Replacements in a nanobody against a bacterial lysozyme inhibitor

The target is the membrane-bound lysozyme-inhibitor of c-type lysozyme from Roseobacteraceae. The structures and the binding outcomes described here are all computed; none has been measured in a laboratory.

Target sequence: MNTLAFKSTLLAAALTCGASVAAAGTLRCLAQEQCRGDAEAMCAPSSLEIEVRKQNGYNRLWIDKQGPYSADYSLEGSDKRWRVEAFGGQHRLDLKADGQFVYLGNRGKRYSGQCEGQV

Starting nanobody: EVQLLESGGGLVQPGGSLRLSCAASGRTSSIYAMGWFRQAPGKGREFVATIYRIFGTTYYGDSVKGRFTISRDNSKNTAYLQMNSLRAEDTAVYYCAANVGFGVDSTDEENYNYWGQGTQVTVSS

Structure prediction before any mutation:
């Protein structure tokens, strides 16, 4: 009598959406470091997040959870590049085949770290 | 160089719950995803769930969506599979697996480099 009622209350809500095909078209990146463009000695830890989705043929980026921003995609050898159209077109995300990335942001800032997923 | 140790399997009645654990040891910093596959008697291995290391992004097989939840504890290098609302068709040997490759399909068993020995789950009245 009491075994079935209590077990059904343990149904936890899914923490992330694993049900949709959107996860197959999502790349997420976490910066470990940010540096200014004038010297390597001017580096500090970072936690900047970047999300990339390709939706209906359009490339969209969220940068530090802000966006979406439209981006132009190109392949530079084996590296993937998204050039963000906003910000005067100066921001871009470069992704290496091994999942390491560099993001060029405002005023010569470079962010680097690792991505997960795929687009 | 990665070893996976599963635990938590057993016999449970339909509608019941079980929690599987998979502890990883060795060079665990190279792991991109951990997942669960299952194999019922006379069938091929079926994808159950996977979780990525950095963001904890999850994917589920269609037959378990809404009933099973994968999670992880990075401080223990351990993945968990919470299995709720169990059915007779969930009876299988459950295998933990880990991959090390970026950009590969983590729902495809061929992309997993390391495997546990399996733990039996039996759902029977």
């Amino acid at each position: 009598m009491n075994t079935l009622a209590f077990k059904s209350t343990l149904l936890a809500a899914a923490l992330t959406c694993g049900a949709s095909v959107a996860a197959a078209g999502t790349l997420r990146c976490l910066a470990q470091e940010q540096c200014r463009g004038d010297a390597e000695a001017m580096c500090a830890p970072s936690s900047l997040e970047i999300e990339v989705r390709k939706q209906n043929g359009y490339n969209r980026l969220w940068i530090d959870k802000q966006g979406p921003y439209s981006a132009d995609y190109s392949l530079e050898g084996s590296d993937k590049r998204w050039r963000v159209e906003a910000f005067g077109g100066q921001h871009r995300l470069d992704l290496k085949a091994d999942g390491q990335f560099v993001y060029l942001g405002n005023r010569g800032k470079r962010y680097s770290g690792q991505c997960e997923g795929q687009v | 160089e990665v070893q996976l140790l599963e635990s938590g399997g057993g016999l449970v009645q339909p509608g019941g719950s079980l929690r599987l654990s998979c502890a990883a040891s060795g060079r665990t910093s190279s792991i991109y995803a951990m997942g669960w596959f299952r194999q019922a008697p006379g069938k091929g291995r079926e994808f159950v769930a996977t979780i990525y290391r950095i963001f904890g992004t999850t994917y589920y097989g269609d037959s378990v969506k809404g009933r099973f939840t994968i999670s992880r504890d990075n401080s223990k290098n351990t993945a968990y599979l919470q299995m709720n609302s169990l059915r007779a068709e969930d009876t299988a040997v459950y295998y933990c697996a880990a991959n090390v490759g970026f950009g590969v399909d983590s729902t495809d068993e061929e992309n997993y480099n390391y495997w546990g020995q399996g733990t039996q789950v039996t759902v029977s009245s």

Binder residues are counted straight along the chain, not by an antibody numbering scheme. The starting design lies against target strands and loops that include Leu27 to Leu30, Leu95 to Gly99 and Gln114 to Gln118. Two of its loops do most of the work. In CDR2, Tyr52 rests against target Glu116, Ile54 sits against Leu30, Gln114 and Glu116, and Phe55 covers Arg28, Cys29, Leu30, Glu49 and Glu116. The backbones of Arg53, Ile54 and Phe55 all hydrogen-bond to Glu116. In CDR3, Phe102 lies among Leu27, Leu95, Asp98, Gly99, Cys115 and Glu116. Each round below tests replacements on the incumbent, the best design so far.

Round 1: what does Asn99 to Leu, in CDR3, do?
Result: predicted affinity increases, and Leu99 joins the incumbent. Neither Asn99 nor Leu99 has a lasting contact with the target, so the position itself doesn't explain the gain. The pose shifts, however: Tyr52 now also reaches target Gly117, and Thr57 hydrogen-bonds to Arg28. These new contacts may contribute.

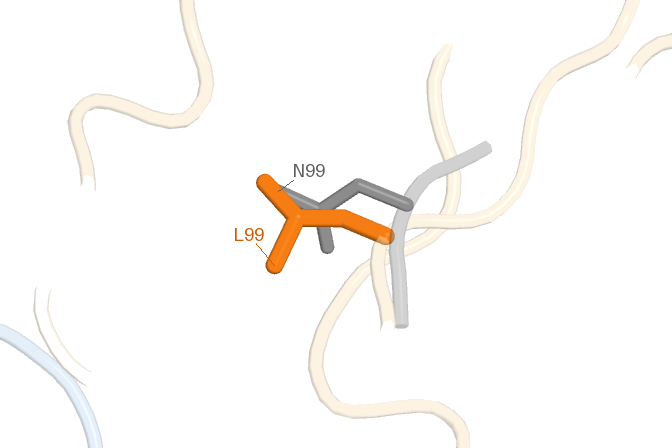
Asn99 to Leu, with the old side chain gray and the new one orange; target residues would be blue, but none is close enough to be drawn. Only one of the repeated predictions is pictured each time, with dashes for its possible hydrogen bonds; the text goes by what most predictions agree on, which may be fewer bonds.

Round 2: what follows from three replacements together, Tyr32 to Phe in CDR1, Tyr52 to Asn in CDR2 and Phe102 to Trp in CDR3?
Result: the modelled interaction gets far weaker, and the incumbent stays. The model no longer settles on a reliable pose. Before the change, Tyr32 hydrogen-bonds to the backbone of Asp98 and to Gln114, Tyr52 rests on Glu116 and Gly117, and Phe102 fills its place in CDR3. All three contact residues change at once, so the loss can't be pinned on any one of them.

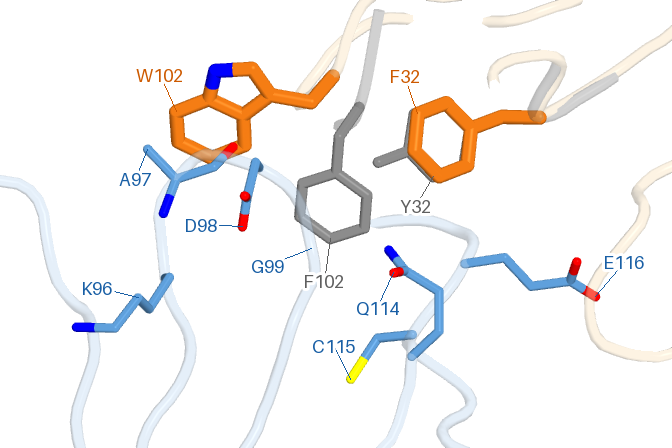
Phe102 to Trp and Tyr32 to Phe, laid onto the earlier design's pose, near target Asp98, Gly99, Gln114 and Glu116.

Round 3: can Phe55 to Trp, in CDR2, serve as a larger aromatic?
Result: it is expected to hurt badly, so Phe55 stays. Phe55 touches Arg28, Cys29, Leu30, Glu49 and Glu116, and with Trp there is no trustworthy pose in which to read contacts. Trp is still aromatic but bulkier, so it may simply be too large here.

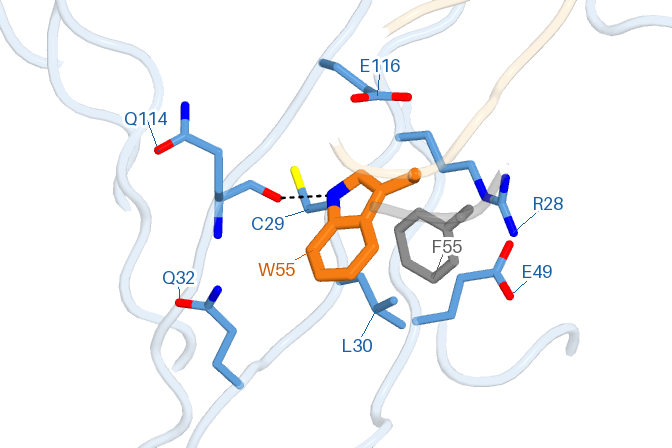
Phe55 to Trp, near target Arg28, Cys29, Leu30, Glu49 and Glu116.

Round 4: what do Tyr52 to Asp and Tyr59 to Phe in CDR2, with Asp105 to Gln in CDR3, do together?
Result: predicted affinity drops sharply, and none of the three is kept. The pose becomes unreliable. Tyr59 and Asp105 have only slight contacts in the incumbent, with Ala22 and Ala23 and with Gln118, while Tyr52 rests on Glu116 and Gly117. Asp52 would put a negative charge near the negative Glu116, a plausible problem, though the trio doesn't isolate it.

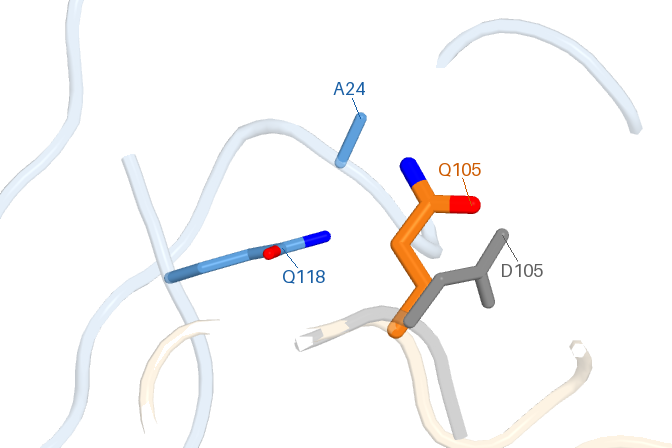
Asp105 to Gln, laid onto the earlier design's pose, near target Ala24 and Gln118.

Round 5: does Phe102 to Tyr, in CDR3, change much by adding a single hydroxyl?
Result: yes, the modelled interaction becomes far weaker, and Phe102 remains. Phe102 sits against Leu27, Leu95, Asp98, Gly99, Cys115 and Glu116; with Tyr, no dependable pose emerges. The added polar group may be poorly tolerated in a spot lined partly by leucines.

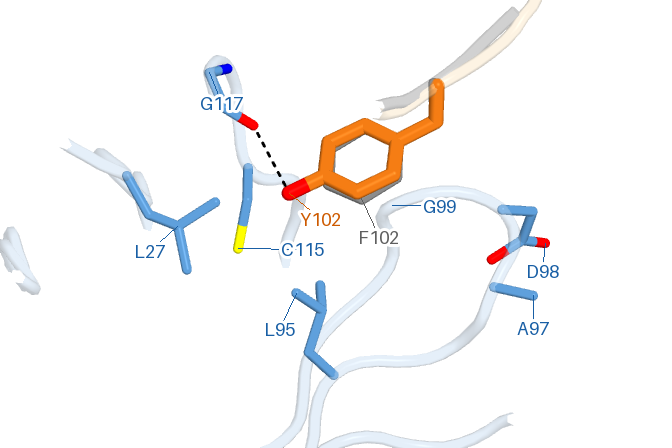
Phe102 to Tyr, near target Leu27, Leu95, Asp98, Gly99 and Cys115.

Round 6: how does a positive charge fare in CDR2, with Phe55 to Lys?
Result: very poorly; it is expected to hurt by a wide margin, and the incumbent is unchanged. The broad contact of Phe55 gives way to a pose the model can't support. Lys is flexible and charged, so it probably can't replace an aromatic ring beside Leu30, even with acidic Glu49 close by.

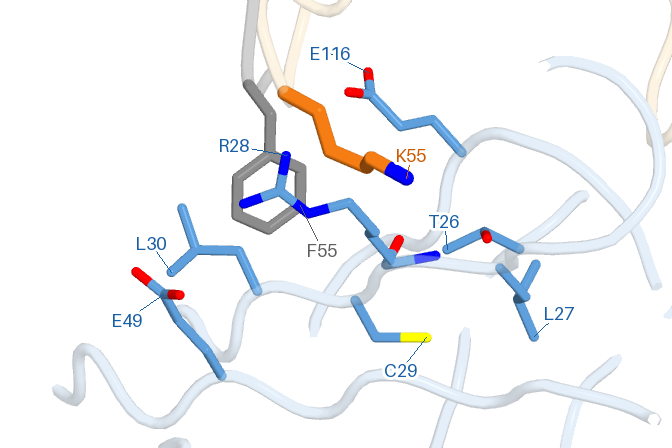
Phe55 to Lys, laid onto the earlier design's pose, near target Arg28, Cys29, Leu30, Glu49 and Glu116.

Round 7: what does Asp105 to Ser do near the edge of CDR3's contact?
Result: predicted affinity decreases, so Asp105 is retained. Asp105 only grazes Gln118, whereas the backbone of Ser105 hydrogen-bonds to that same residue. The contacts therefore look better while the prediction looks worse, and they don't explain the result.

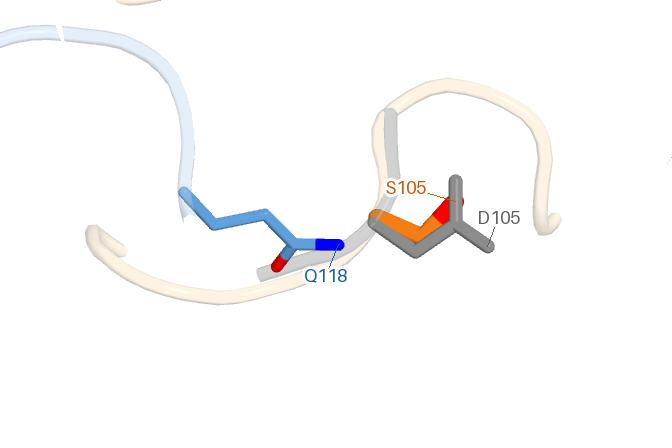
Asp105 to Ser, with the old binder laid onto the new pose, near target Gln118.

Round 8: what do Arg53 to Ile and Tyr59 to Phe in CDR2, with Val104 to Ile in CDR3, do together?
Result: the modelled interaction gets weaker, and the incumbent holds. Position 53 keeps its backbone hydrogen bond to Glu116, as its side chain isn't needed for it. The faint touches of Tyr59 and Val104 disappear, as do the contact of Tyr52 with Gly117 and the hydrogen bond of Thr57 to Arg28. Those losses fit the decline, but which replacement causes them is unclear.

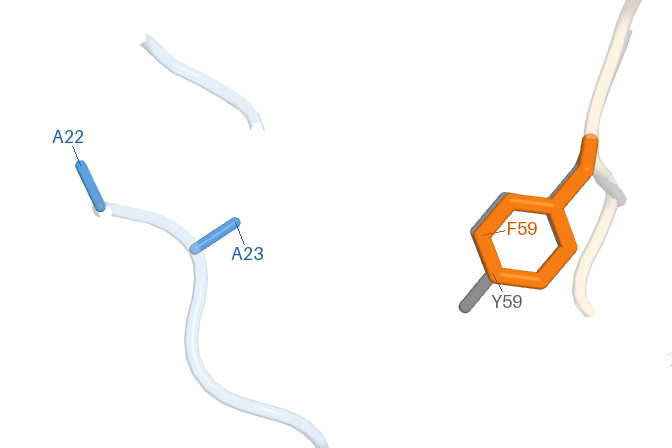
Tyr59 to Phe, near target Ala22 and Ala23.

Round 9: is a neutral, polar side chain acceptable in CDR2, with Phe55 to Gln?
Result: no, predicted affinity falls steeply, and Phe55 stays again. As with Lys, the model finds no pose to trust. Gln has no charge, so charge alone is unlikely to be what position 55 rejects; the loss of a nonpolar aromatic ring is a likelier reason.

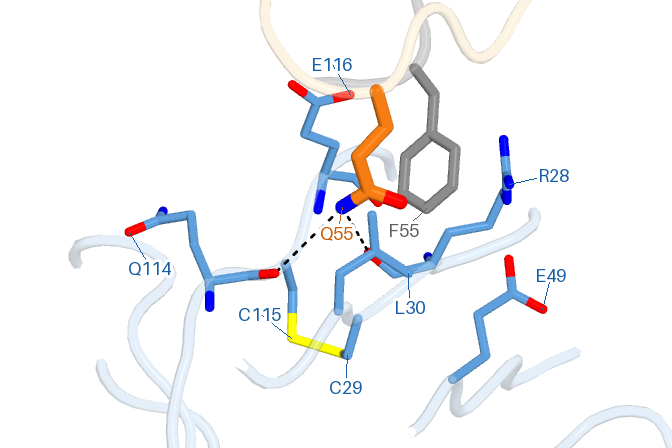
Phe55 to Gln, near target Arg28, Cys29, Leu30, Glu49 and Glu116.

Round 10: what does the small trim of Ile54 to Val, in CDR2, cost?
Result: a great deal; it is expected to hurt strongly, and Ile54 is kept. Val54 still touches Leu30 and Glu116 and keeps its backbone hydrogen bond to Glu116, but contact with Gln114 is gone. The shorter side chain probably fills the space less well, though the drop is larger than that one lost contact would suggest.

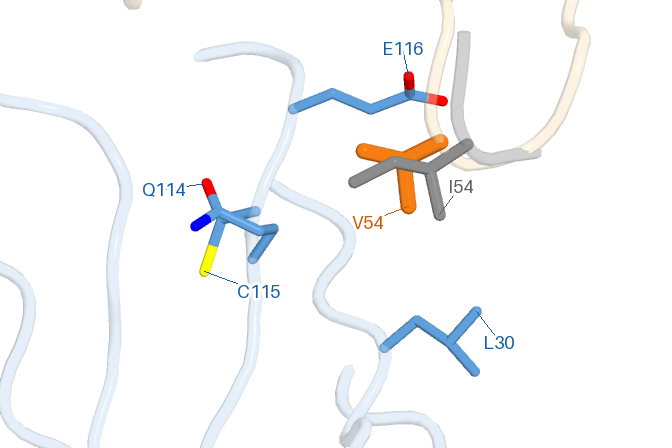
Ile54 to Val, near target Leu30, Gln114, Cys115 and Glu116.

Round 11: what do Tyr32 to Asn in CDR1, with Leu99 to Asn and Glu110 to Lys in CDR3, do together?
Result: predicted affinity is about level, so the incumbent is not replaced. Asn32 gives up the hydrogen bonds of Tyr32 to Gln114 and the Asp98 backbone, and only brushes Glu116. Positions 99 and 110 have no lasting target contact before or after. Effects may be cancelling out, but this trio can't show it.

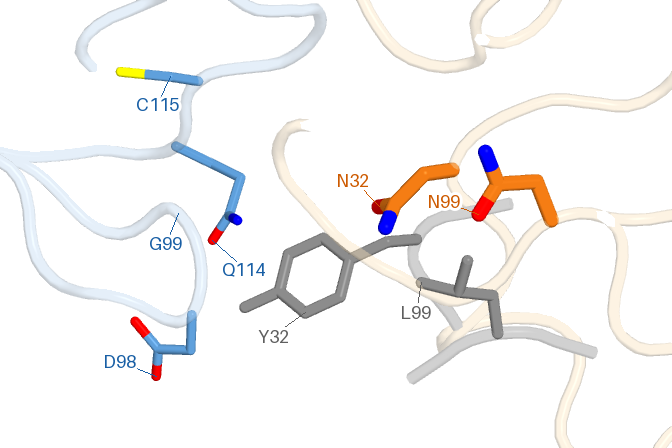
Tyr32 to Asn and Leu99 to Asn, near target Asp98, Gly99, Gln114 and Cys115.

Round 12: what does Tyr32 to Asn, in CDR1, do alone?
Result: the modelled interaction gets stronger, and Asn32 joins Leu99 in the incumbent. This happens despite the loss of the Tyr32 contacts with Asp98 and Gln114, so the contacts don't explain the gain. Compared with the previous round, it suggests that Leu99 to Asn, Glu110 to Lys or both offset a benefit from Asn32.

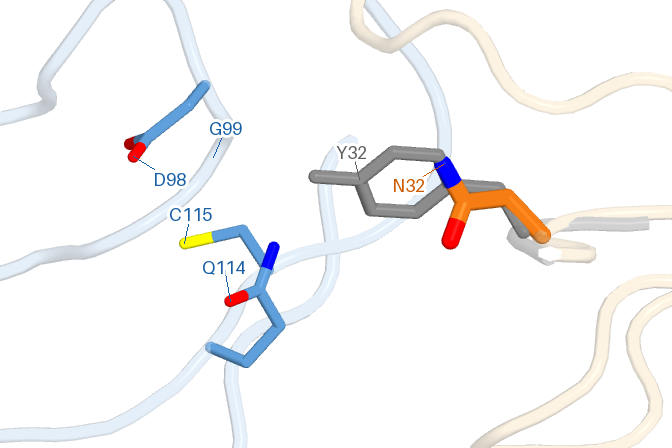
Tyr32 to Asn, near target Asp98, Gly99, Gln114 and Cys115.

Round 13: what do Gly56 to Asp in CDR2, with Phe102 to Met and Asp105 to Ser in CDR3, do together?
Result: predicted affinity plunges, and all three are dropped. The pose is no longer reliable. Phe102 has by far the widest contact of the three, while Gly56 and Asp105 only skim the target. Met is nonpolar but not aromatic, which may matter, yet the grouping leaves its share uncertain.

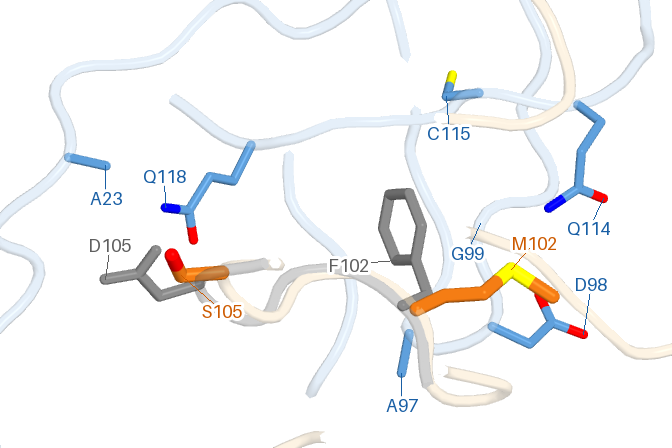
Phe102 to Met and Asp105 to Ser, laid onto the earlier design's pose, near target Ala23, Asp98, Gly99, Cys115 and Gln118.

Round 14: what do Gly56 to Arg in CDR2, with Ser106 to Leu and Asn113 to Gly in CDR3, do together?
Result: predicted affinity increases, and all three replacements enter the incumbent. Arg56 still only skims Glu116, and positions 106 and 113 have no lasting contact either way. Phe55 even loses its side-chain contact with Glu116, and Thr57 its hydrogen bond to Arg28. A positive Arg near a negative Glu may help, but the contacts don't account for the gain or divide it among the three.

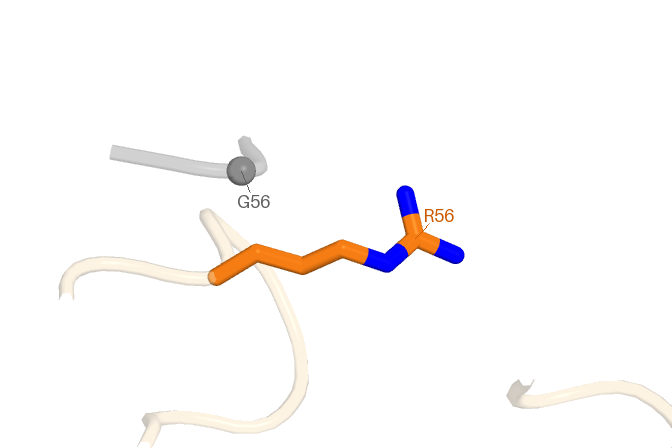
Gly56 to Arg, with no target residue close enough to be drawn.

Round 15: does the hydroxyl at position 52 matter, judging by Tyr52 to Phe in CDR2?
Result: it seems to, since the modelled interaction gets weaker and Tyr52 stays. Both side chains rest on Glu116 and Gly117, but only Tyr52 also hydrogen-bonds to the backbone of Gly117. Losing that bond is the likely reason.

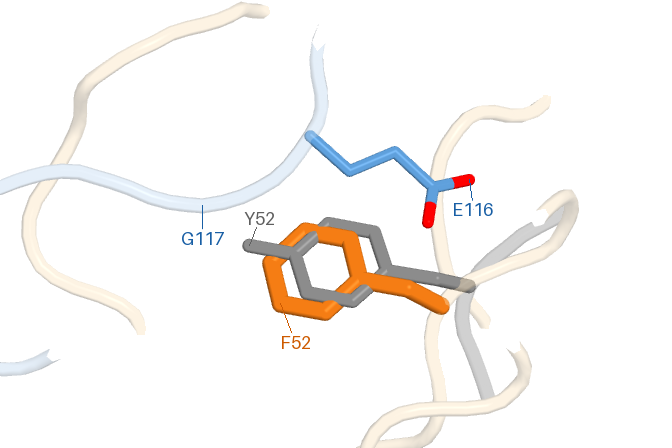
Tyr52 to Phe, near target Glu116 and Gly117.

Round 16: what does Gly103 to Pro, in CDR3, do beside Phe102?
Result: it is expected to hurt, and Gly103 remains. Gly103 lightly touches Gly117 and Gln118; Pro103 loses both touches, and the pose shifts. Pro is much more rigid than Gly, so the loop may no longer adopt the shape it had.

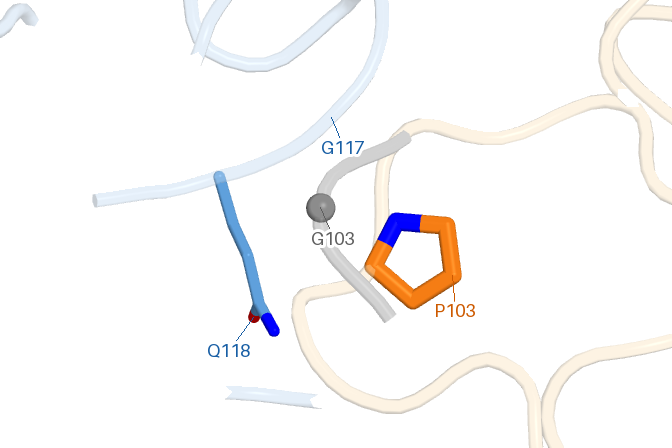
Gly103 to Pro, near target Gly117 and Gln118.

The best design overall is therefore the incumbent from round 14, which carries Asn32, Leu99, Arg56, Leu106 and Gly113. Its predicted affinity is far better than that of the starting design, and its modelled interface is confident.

Final nanobody: EVQLLESGGGLVQPGGSLRLSCAASGRTSSINAMGWFRQAPGKGREFVATIYRIFRTTYYGDSVKGRFTISRDNSKNTAYLQMNSLRAEDTAVYYCAALVGFGVDLTDEENYGYWGQGTQVTVSS

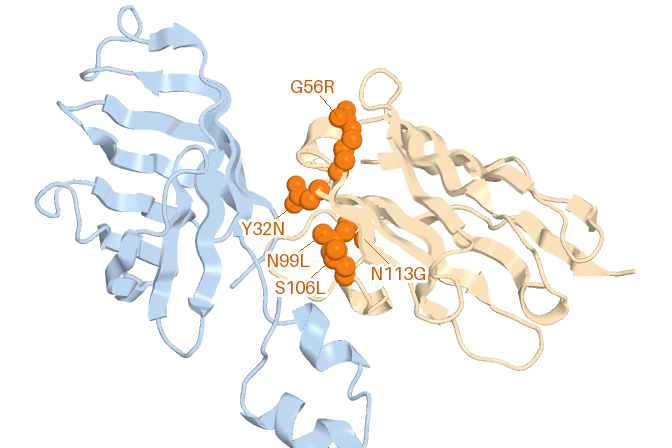
The whole final complex, with the target pale blue, the binder pale orange and the side chains that differ from the start shown as orange spheres.

What does this target want from a binder? The predictions favor a nonpolar core with a few well-placed hydrogen bonds. Position 55 needs Phe: Trp, Lys and Gln each fail there alone. Position 102 also favors Phe; Tyr fails alone, while Trp and Met are tested only in groups that fail. Position 54 favors the full size of Ile over Val. Position 52 favors Tyr, which offers both a ring and a hydroxyl for the Gly117 backbone; Asn and Asp appear only in failing groups. At position 53 the backbone does the bonding to Glu116, and the one side-chain change, to Ile, comes in a weaker group.

Away from this core, the predictions favor Asn at 32 and Leu at 99, for reasons the contacts don't reveal. Arg56, Leu106 and Gly113 are favored only as a set. Gly103 and Asp105 are best left alone, since Pro and Ser there each weaken the prediction. Above all, avoid polar, charged or oversized side chains at position 55, and don't judge a replacement by its contacts alone: Ser105 gains a hydrogen bond and fares worse, while Asn32 loses several contacts and fares better.